Side-chain swaps in a minibinder against a bacterial MmgE/PrpD family protein

Target sequence: MREVLEAMIMAHEIQGVIALENSFNRVGLDHVFLVKLASTAVVAKLYKLPRERIMAAISQAIVDGQALRTYRHAPNAGSRKSWAAGDATSRAVRLVDITRRGEMGIPGALSAPQWGFYDVLFSHTNKDLALNLQTSAVLLSSVSLAVT

Starting binder sequence: GAMRKIYNKIKELLANPDASEDELDDIFKEALDVFVKLMAKGSGYSYEELYKAFMNGDKDKLDSFHYYAGKNLDDEEDSIFNSFYVVLYFYFVN

Predicted starting complex, target first:
């Protein structure tokens, strides 16, 4: 029971540590990406996966489709706000289920030239945003290490 | 809100390395009760319907539920709620 209760706390605390909302908001990504990432790490830990499998699961969450912020702002504000975080958590469970069954990790998910997360989403951003993304990448690697 | 209160209770109990299994089980039951009450309030499903789906590990029903508690919760309460959801789903289904 202690591990289950600790996982509940950790899932929320990881999101607080990944204070990346400003950088992601600048490229139009919704902060529920943090929910998906934290949930993926915690569920992989609950399965007692070794560190490499946890990193594989996290890489799948990074490669996965990301929610836009469109539904949070007029004139497109709507009911998705009520269920968007739940959708992110359900997706995280499925991504861990796929990965624990033997699916490979994507080691270049963040940094691959042209097709990686940073190049796809932030290649047209100014230098200050790029510095924030480097800090975010270090933090994401640290979150993966912290749950192992 | 109710999520923040139970979250803080859990943190306090976990800080005690001598917490008994009965104390851990009791706070888990309290957390589940708070969670299901909020899910019912936001979703329009009954407490009994949601509680039974968790207790039976009914994956098909849990996967079919769309919970709407977020429209009744501020951002912090919603984040805690969804953190609990992923762990509760894992615990009862897997």
């Amino acid at each position: 029971m202690r591990e289950v209760l600790e996982a509940m706390i950790m899932a929320h605390e990881i999101q607080g540590v990944i204070a990346l909302e400003n950088s992601f908001n600048r490229v139009g990504l919704d902060h529920v990406f943090l929910v998906k990432l934290a949930s993926t790490a915690v569920v992989a830990k609950l399965y007692k996966l070794p560190r490499e499998r946890i990193m594989a699961a996290i890489s799948q969450a990074i490669v996965d489709g990301q929610a836009l912020r469109t539904y949070r702002h007029a004139p497109n504000a709507g009911s998705r706000k009520s269920w968007a975080a739940g959708d992110a958590t359900s997706r995280a469970v499925r991504l861990v289920d796929i990965t624990r069954r033997g699916e490979m990790g994507i080691p270049g998910a963040l940094s691959a030239p042209q097709w990686g997360f940073y190049d796809v989403l932030f290649s047209h951003t100014n230098k200050d945003l790029a510095l924030n993304l480097q800090t975010s990448a270090v933090l994401l690697s640290s979150v993966s290490l912290a749950v192992t | 809100g109710a999520m923040r209160k139970i979250y803080n209770k859990i943190k306090e109990l976990l800080a005690n390395p001598d917490a008994s299994e009965d104390e851990l089980d009791d706070i888990f039951k309290e957390a589940l009760d708070v969670f299901v009450k909020l899910m019912a309030k936001g979703s329009g499903y009954s407490y009994e319907e949601l509680y039974k789906a968790f207790m039976n590990g009914d994956k098909d029903k849990l996967d079919s539920f769309h919970y709407y508690a977020g429209k009744n919760l501020d951002d912090e309460e919603d984040s805690i709620f969804n953190s609990f959801y992923v762990v509760l789903y894992f615990y009862f289904v897997n």

All structures and binding effects described here came from computation, not from measurement.

1. Y67->F + V87->N. The pair caused a large predicted loss against the starting design, which remained the baseline. Binder V87, in helix 5, had nestled against target V4, A7, M8 and L46. Asparagine hydrogen-bonded to the A7 backbone but no longer packed against V4 or L46, while loop residue F67 made a backbone hydrogen bond with target W83. A polar amide in a hydrophobic patch was the likely cost, although neither swap was tested alone.

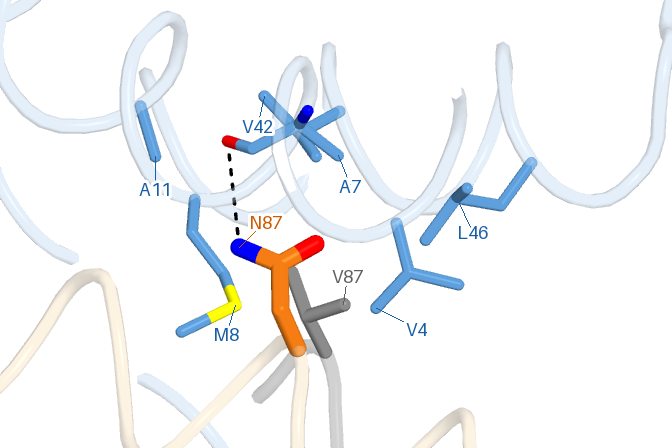
V87->N beside target V4, A7, M8 and L46, with the old side chain gray, the new one orange and target residues blue. Throughout, dashed lines are the polar contacts of just the one model drawn; the discussion ignores those that don't recur across predictions.

2. L88->R. Predicted binding was reduced, and the swap was dropped. Leucine in binder helix 5 had rested on target M8, whereas arginine found no lasting partner, and binder F28 also lost contact with target V4. A charged side chain probably made a poor cover for the nonpolar methionine.

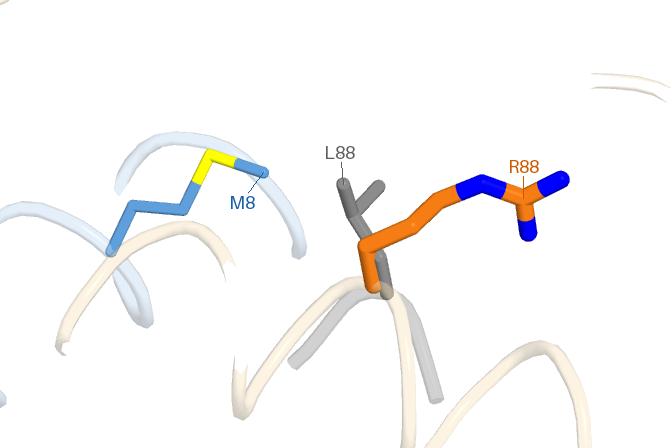
L88->R near target M8.

3. K11->A + Y68->F. Predicted binding was essentially unchanged, so the baseline stood. Binder K11, in helix 1, had lain against target I9 and formed a salt bridge with target E13; alanine only grazed I9. Loop position 68 was marginal with either ring. The salt bridge appeared dispensable, perhaps because water competes well for exposed charges.

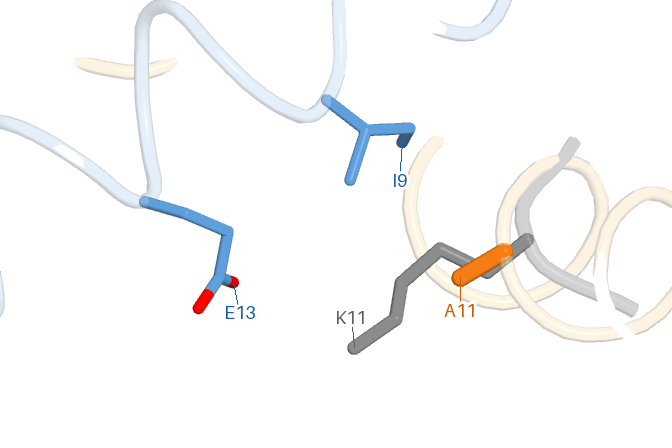
K11->A with target I9 and E13.

4. I80->L + V86->S. The predicted effect was neutral, and neither swap was kept. In binder helix 5, leucine met target H12 as isoleucine had. Serine retained valine's contact with target S39 but not with T89. New packing of binder H66 on target W83, and of binder Y85 on target G86 and T89, may have compensated.

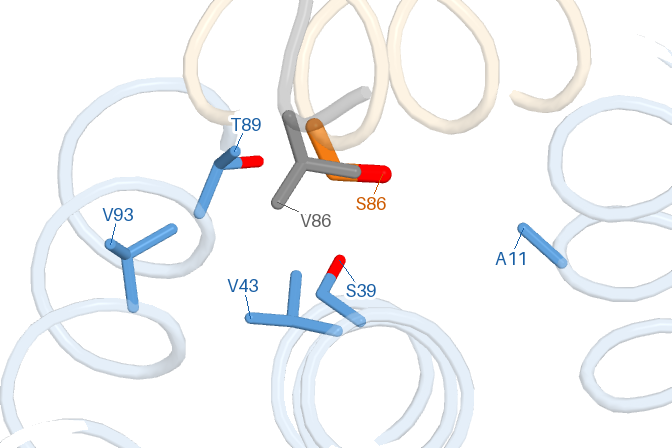
V86->S among target S39, V43, T89 and V93.

5. D75->S + L88->F. A predicted gain made this variant the new baseline. Binder D75, in helix 5, had only brushed target K81, and serine made no stable contact. Phenylalanine stayed on target M8, where an aromatic face could suit the sulfur-containing side chain, but the credit could not be divided between the swaps. Binder N82 shifted from target A85 to V35, and binder Y85 reached target T89. The gain came even though binder Y7 and K11 lost their polar links to target E13.

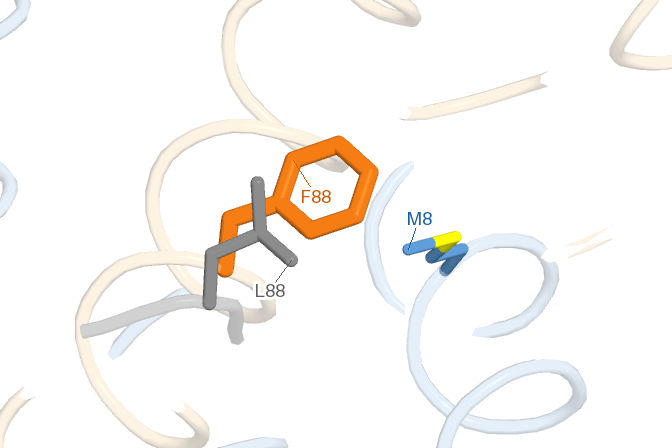
L88->F next to target M8.

6. N82->I + Y91->W. Together these were predicted to impair binding and were set aside. Both sat in binder helix 5. Isoleucine kept asparagine's contact with target V35 and added A85, while tryptophan lay against target M1 and V4 just as tyrosine had. The contacts did not explain the loss or single out either swap.

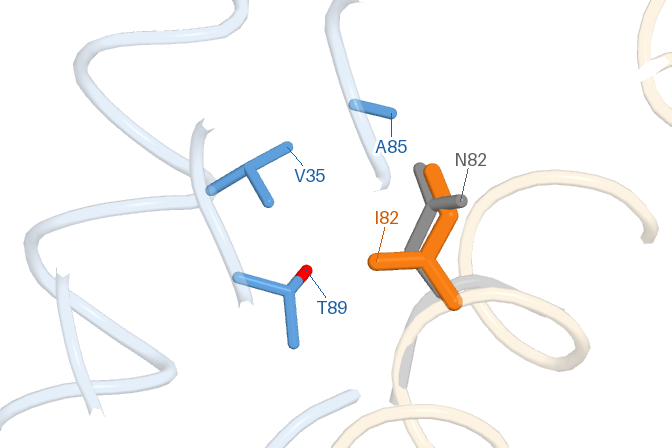
N82->I with target V35, A85 and T89.

7. I80->V. This swap was expected to hurt and was not retained. Binder position 80 still touched target H12, so the partner had not changed. Since leucine had been tolerated in variant 4, albeit alongside another swap, valine may simply have been too short to cover the histidine ring as well.

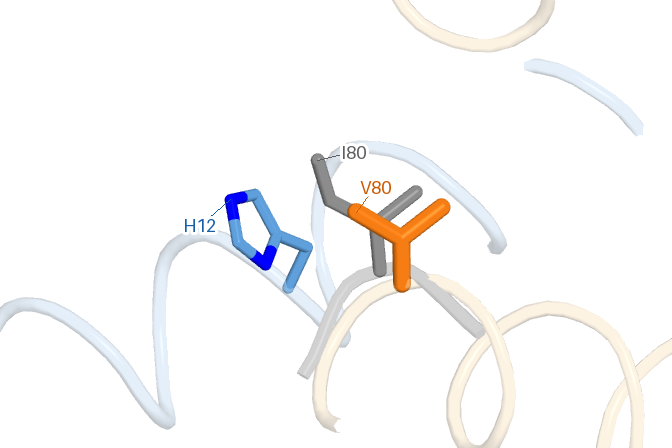
I80->V beside target H12.

8. F84->W. The predicted effect was strongly negative, and the baseline kept phenylalanine. Both rings, projecting from binder helix 5, rested on target M8. With tryptophan, however, binder S79 lost its hydrogen bond to target Q15, and binder N82 and V87 lost contact with target V35 and V4, respectively. Binder Y7 and K11 regained their links to target E13, to no avail. The larger indole probably pushed the helix out of its fit.

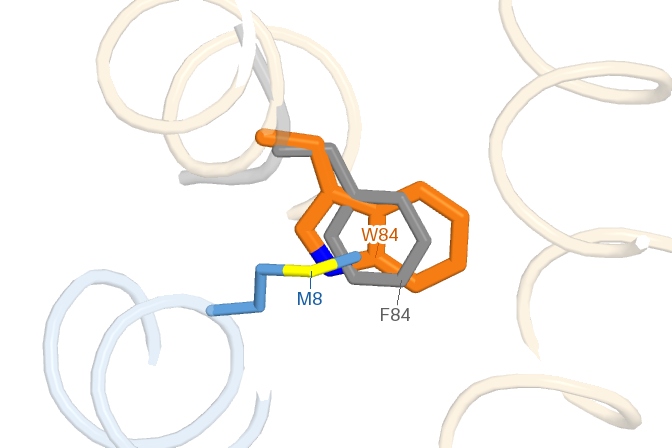
F84->W against target M8.

9. D78->P + F84->W. Predicted binding was sharply reduced, and both swaps were discarded. Binder D78 had skimmed target H31, and proline had no steady partner. Tryptophan added a hydrogen bond to the target M8 backbone, yet binder S79 again lost target Q15, V87 lost target V4, and Y91 lost target M1. Variant 8 had shown that tryptophan alone sufficed for a large predicted loss, leaving the effect of proline in helix 5 unresolved.

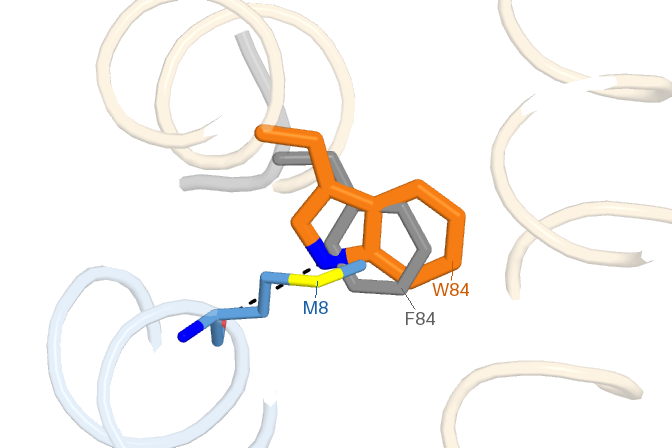
F84->W, made together with D78->P, at target M8.

10. Y85->H. This swap was predicted to improve binding and joined the baseline. Tyrosine in binder helix 5 had leaned on target T89, whereas histidine hydrogen-bonded to it. The compact, polar ring plausibly matched the threonine hydroxyl well enough to outweigh a lost hydrogen bond between binder N94 and target Y47.

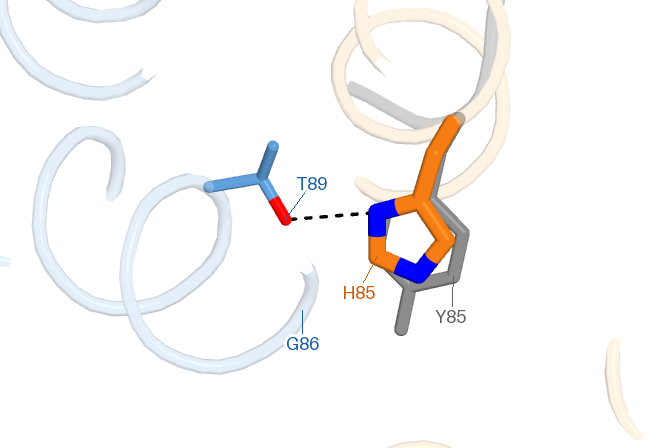
Y85->H with target G86 and T89.

11. N82->Y + F88->M. A large predicted loss ruled this pair out. Binder position 82 moved from target V35 to A85, and methionine replaced the aromatic ring on target M8. Binder Y89 lost contact with target S90, while the salt bridge from binder K11 to target E13 returned. A flexible chain may have covered M8 less well than a ring, but this variant could not separate the swaps.

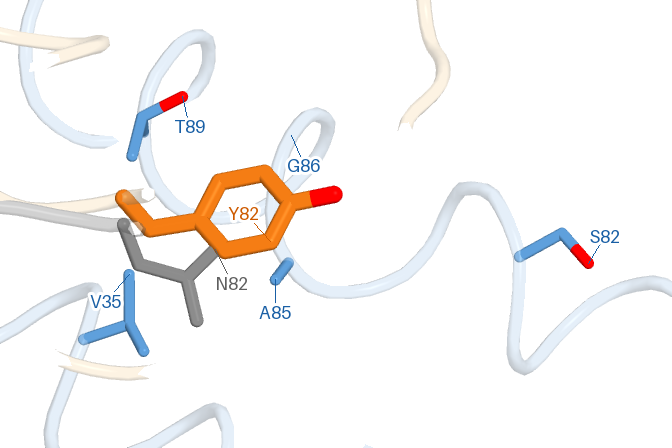
N82->Y near target V35, S82, A85 and T89.

12. S79->L. Leucine was expected to hurt considerably and went no further. Binder S79, in helix 5, had hydrogen-bonded to target H12 and Q15. Leucine, with no polar group to offer, made only glancing contact with them, and binder Y68 came away from target K81. This polar site seemed to need the small hydroxyl.

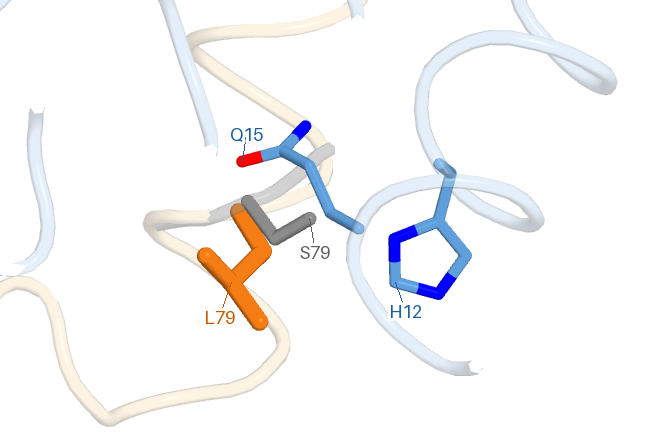
S79->L facing target H12 and Q15.

13. Y7->F. Predicted binding held about level, and tyrosine stayed. Either ring in binder helix 1 packed against target I9 and H12. The baseline already lacked the hydrogen bond from Y7 to target E13, which probably explained why the hydroxyl could be spared.

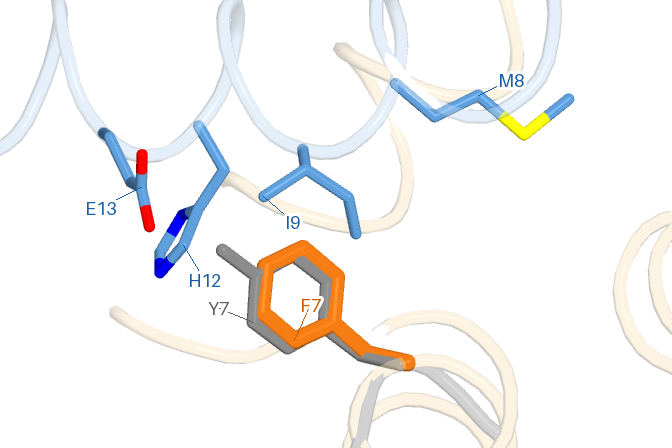
Y7->F among target M8, I9, H12 and E13.

14. S79->Q. The predicted effect was negative, though less so than with leucine, and serine was retained. Glutamine lay against target Q15 but reproduced neither of serine's hydrogen bonds. Binder loop residues Y67 and Y68 also lost their hold on target S82 and K81, respectively. Polarity alone appeared insufficient, with the short reach of serine mattering too.

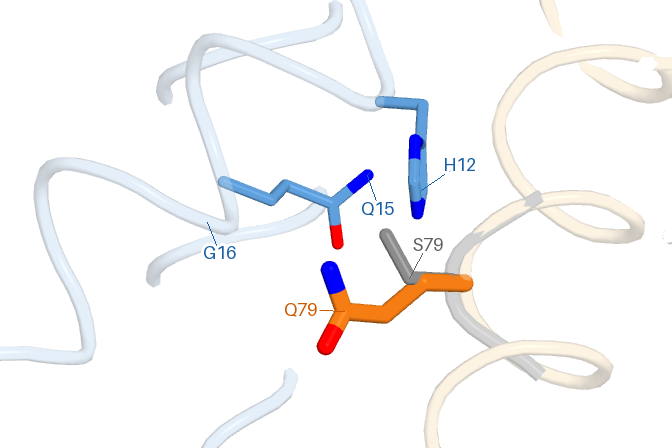
S79->Q with target H12, Q15 and G16.

15. H85->F. This produced a predicted loss, so histidine remained. Phenylalanine packed on target G86 and T89 but could not hydrogen-bond to the threonine. New hydrogen bonds from binder D63 to target S90 and from the binder Y68 backbone to target S82 did not make up for it. Together with variant 10, this suggested that bonding to T89 was worth more than merely covering it.

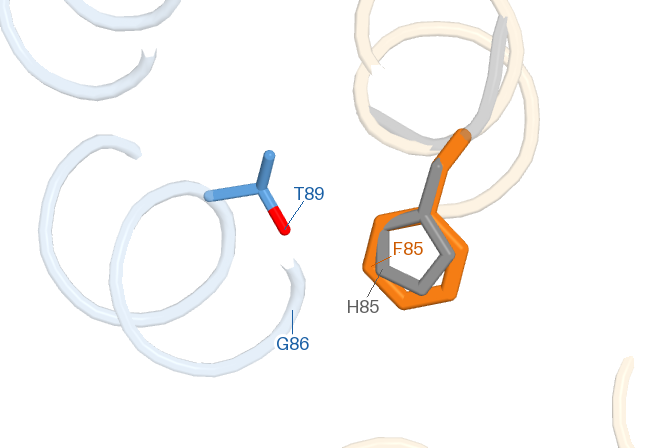
H85->F beside target G86 and T89.

16. N82->D. No appreciable change in binding was predicted, and the baseline was left alone. Aspartate, similar in shape to asparagine, kept the contact with target V35. In the binder loop, Y68 took over the backbone bond to target S82 from Y67 and exchanged target K81 for A85 and G86. Position 82 thus seemed to tolerate a negative charge.

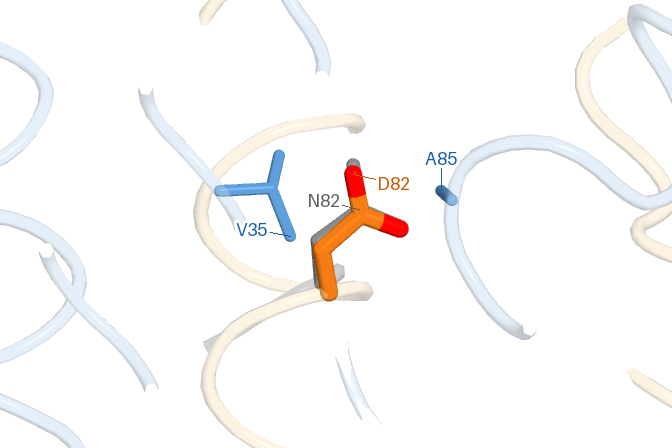
N82->D with target V35 and A85.

17. N82->Y + Y91->L. Predicted binding was about the same, and the pair was not adopted. Tyrosine at binder position 82 traded target V35 for A85 and G86. Leucine at 91 kept target V4 but lost M1, while binder N94 picked up target Y47 and V93. Tolerance of Y82 here pointed toward F88->M as the larger problem in variant 11, although the accompanying swap could have masked a cost.

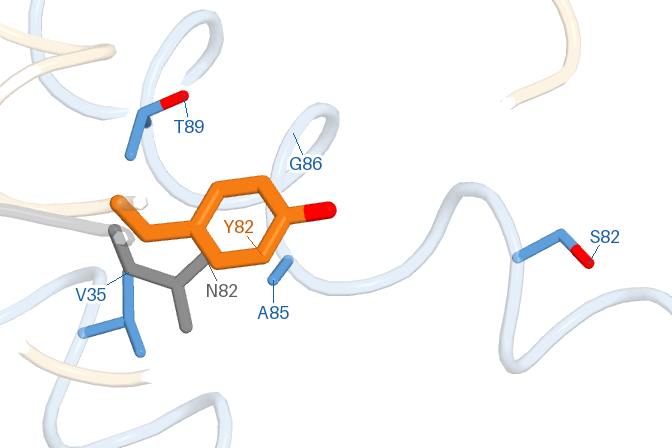
N82->Y, made together with Y91->L, near target V35, A85 and G86.

The best design was variant 10, carrying D75->S + Y85->H + L88->F. Its predicted binding was far better than that of the starting design, and its interface was modelled with confidence.

Final binder sequence: GAMRKIYNKIKELLANPDASEDELDDIFKEALDVFVKLMAKGSGYSYEELYKAFMNGDKDKLDSFHYYAGKNLDSEEDSIFNSFHVVFYFYFVN

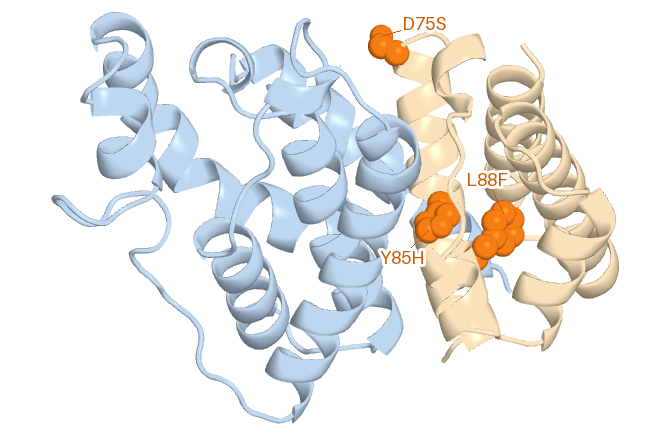
The final complex, with the target pale blue, the binder pale orange and side chains that differ from the start shown as orange spheres.

The predictions favored a well-fitted hydrophobic surface over the target's first helix. Binder F84, V87 and F88 converged on target M8, with phenylalanine preferred to tryptophan at 84, a nonpolar side chain apparently preferred at 87, and an aromatic ring the best-supported choice at 88. Binder I10, L14, L24, I27 and F28 covered the area around target L5, and F90 met target V43, L46 and Y47, though none of these positions was varied.

At the polar sites, the predictions favored serine at binder 79 for target H12 and Q15, and histidine at 85 for target T89. Position 80 did best with a side chain the size of isoleucine or leucine against target H12. Position 82 was more permissive, and polar links to target E13 appeared optional. The changes to avoid were extra bulk at 84, charge at 88, longer side chains at 79, valine at 80, loss of the hydrogen bond at 85 and, probably, a polar residue at 87.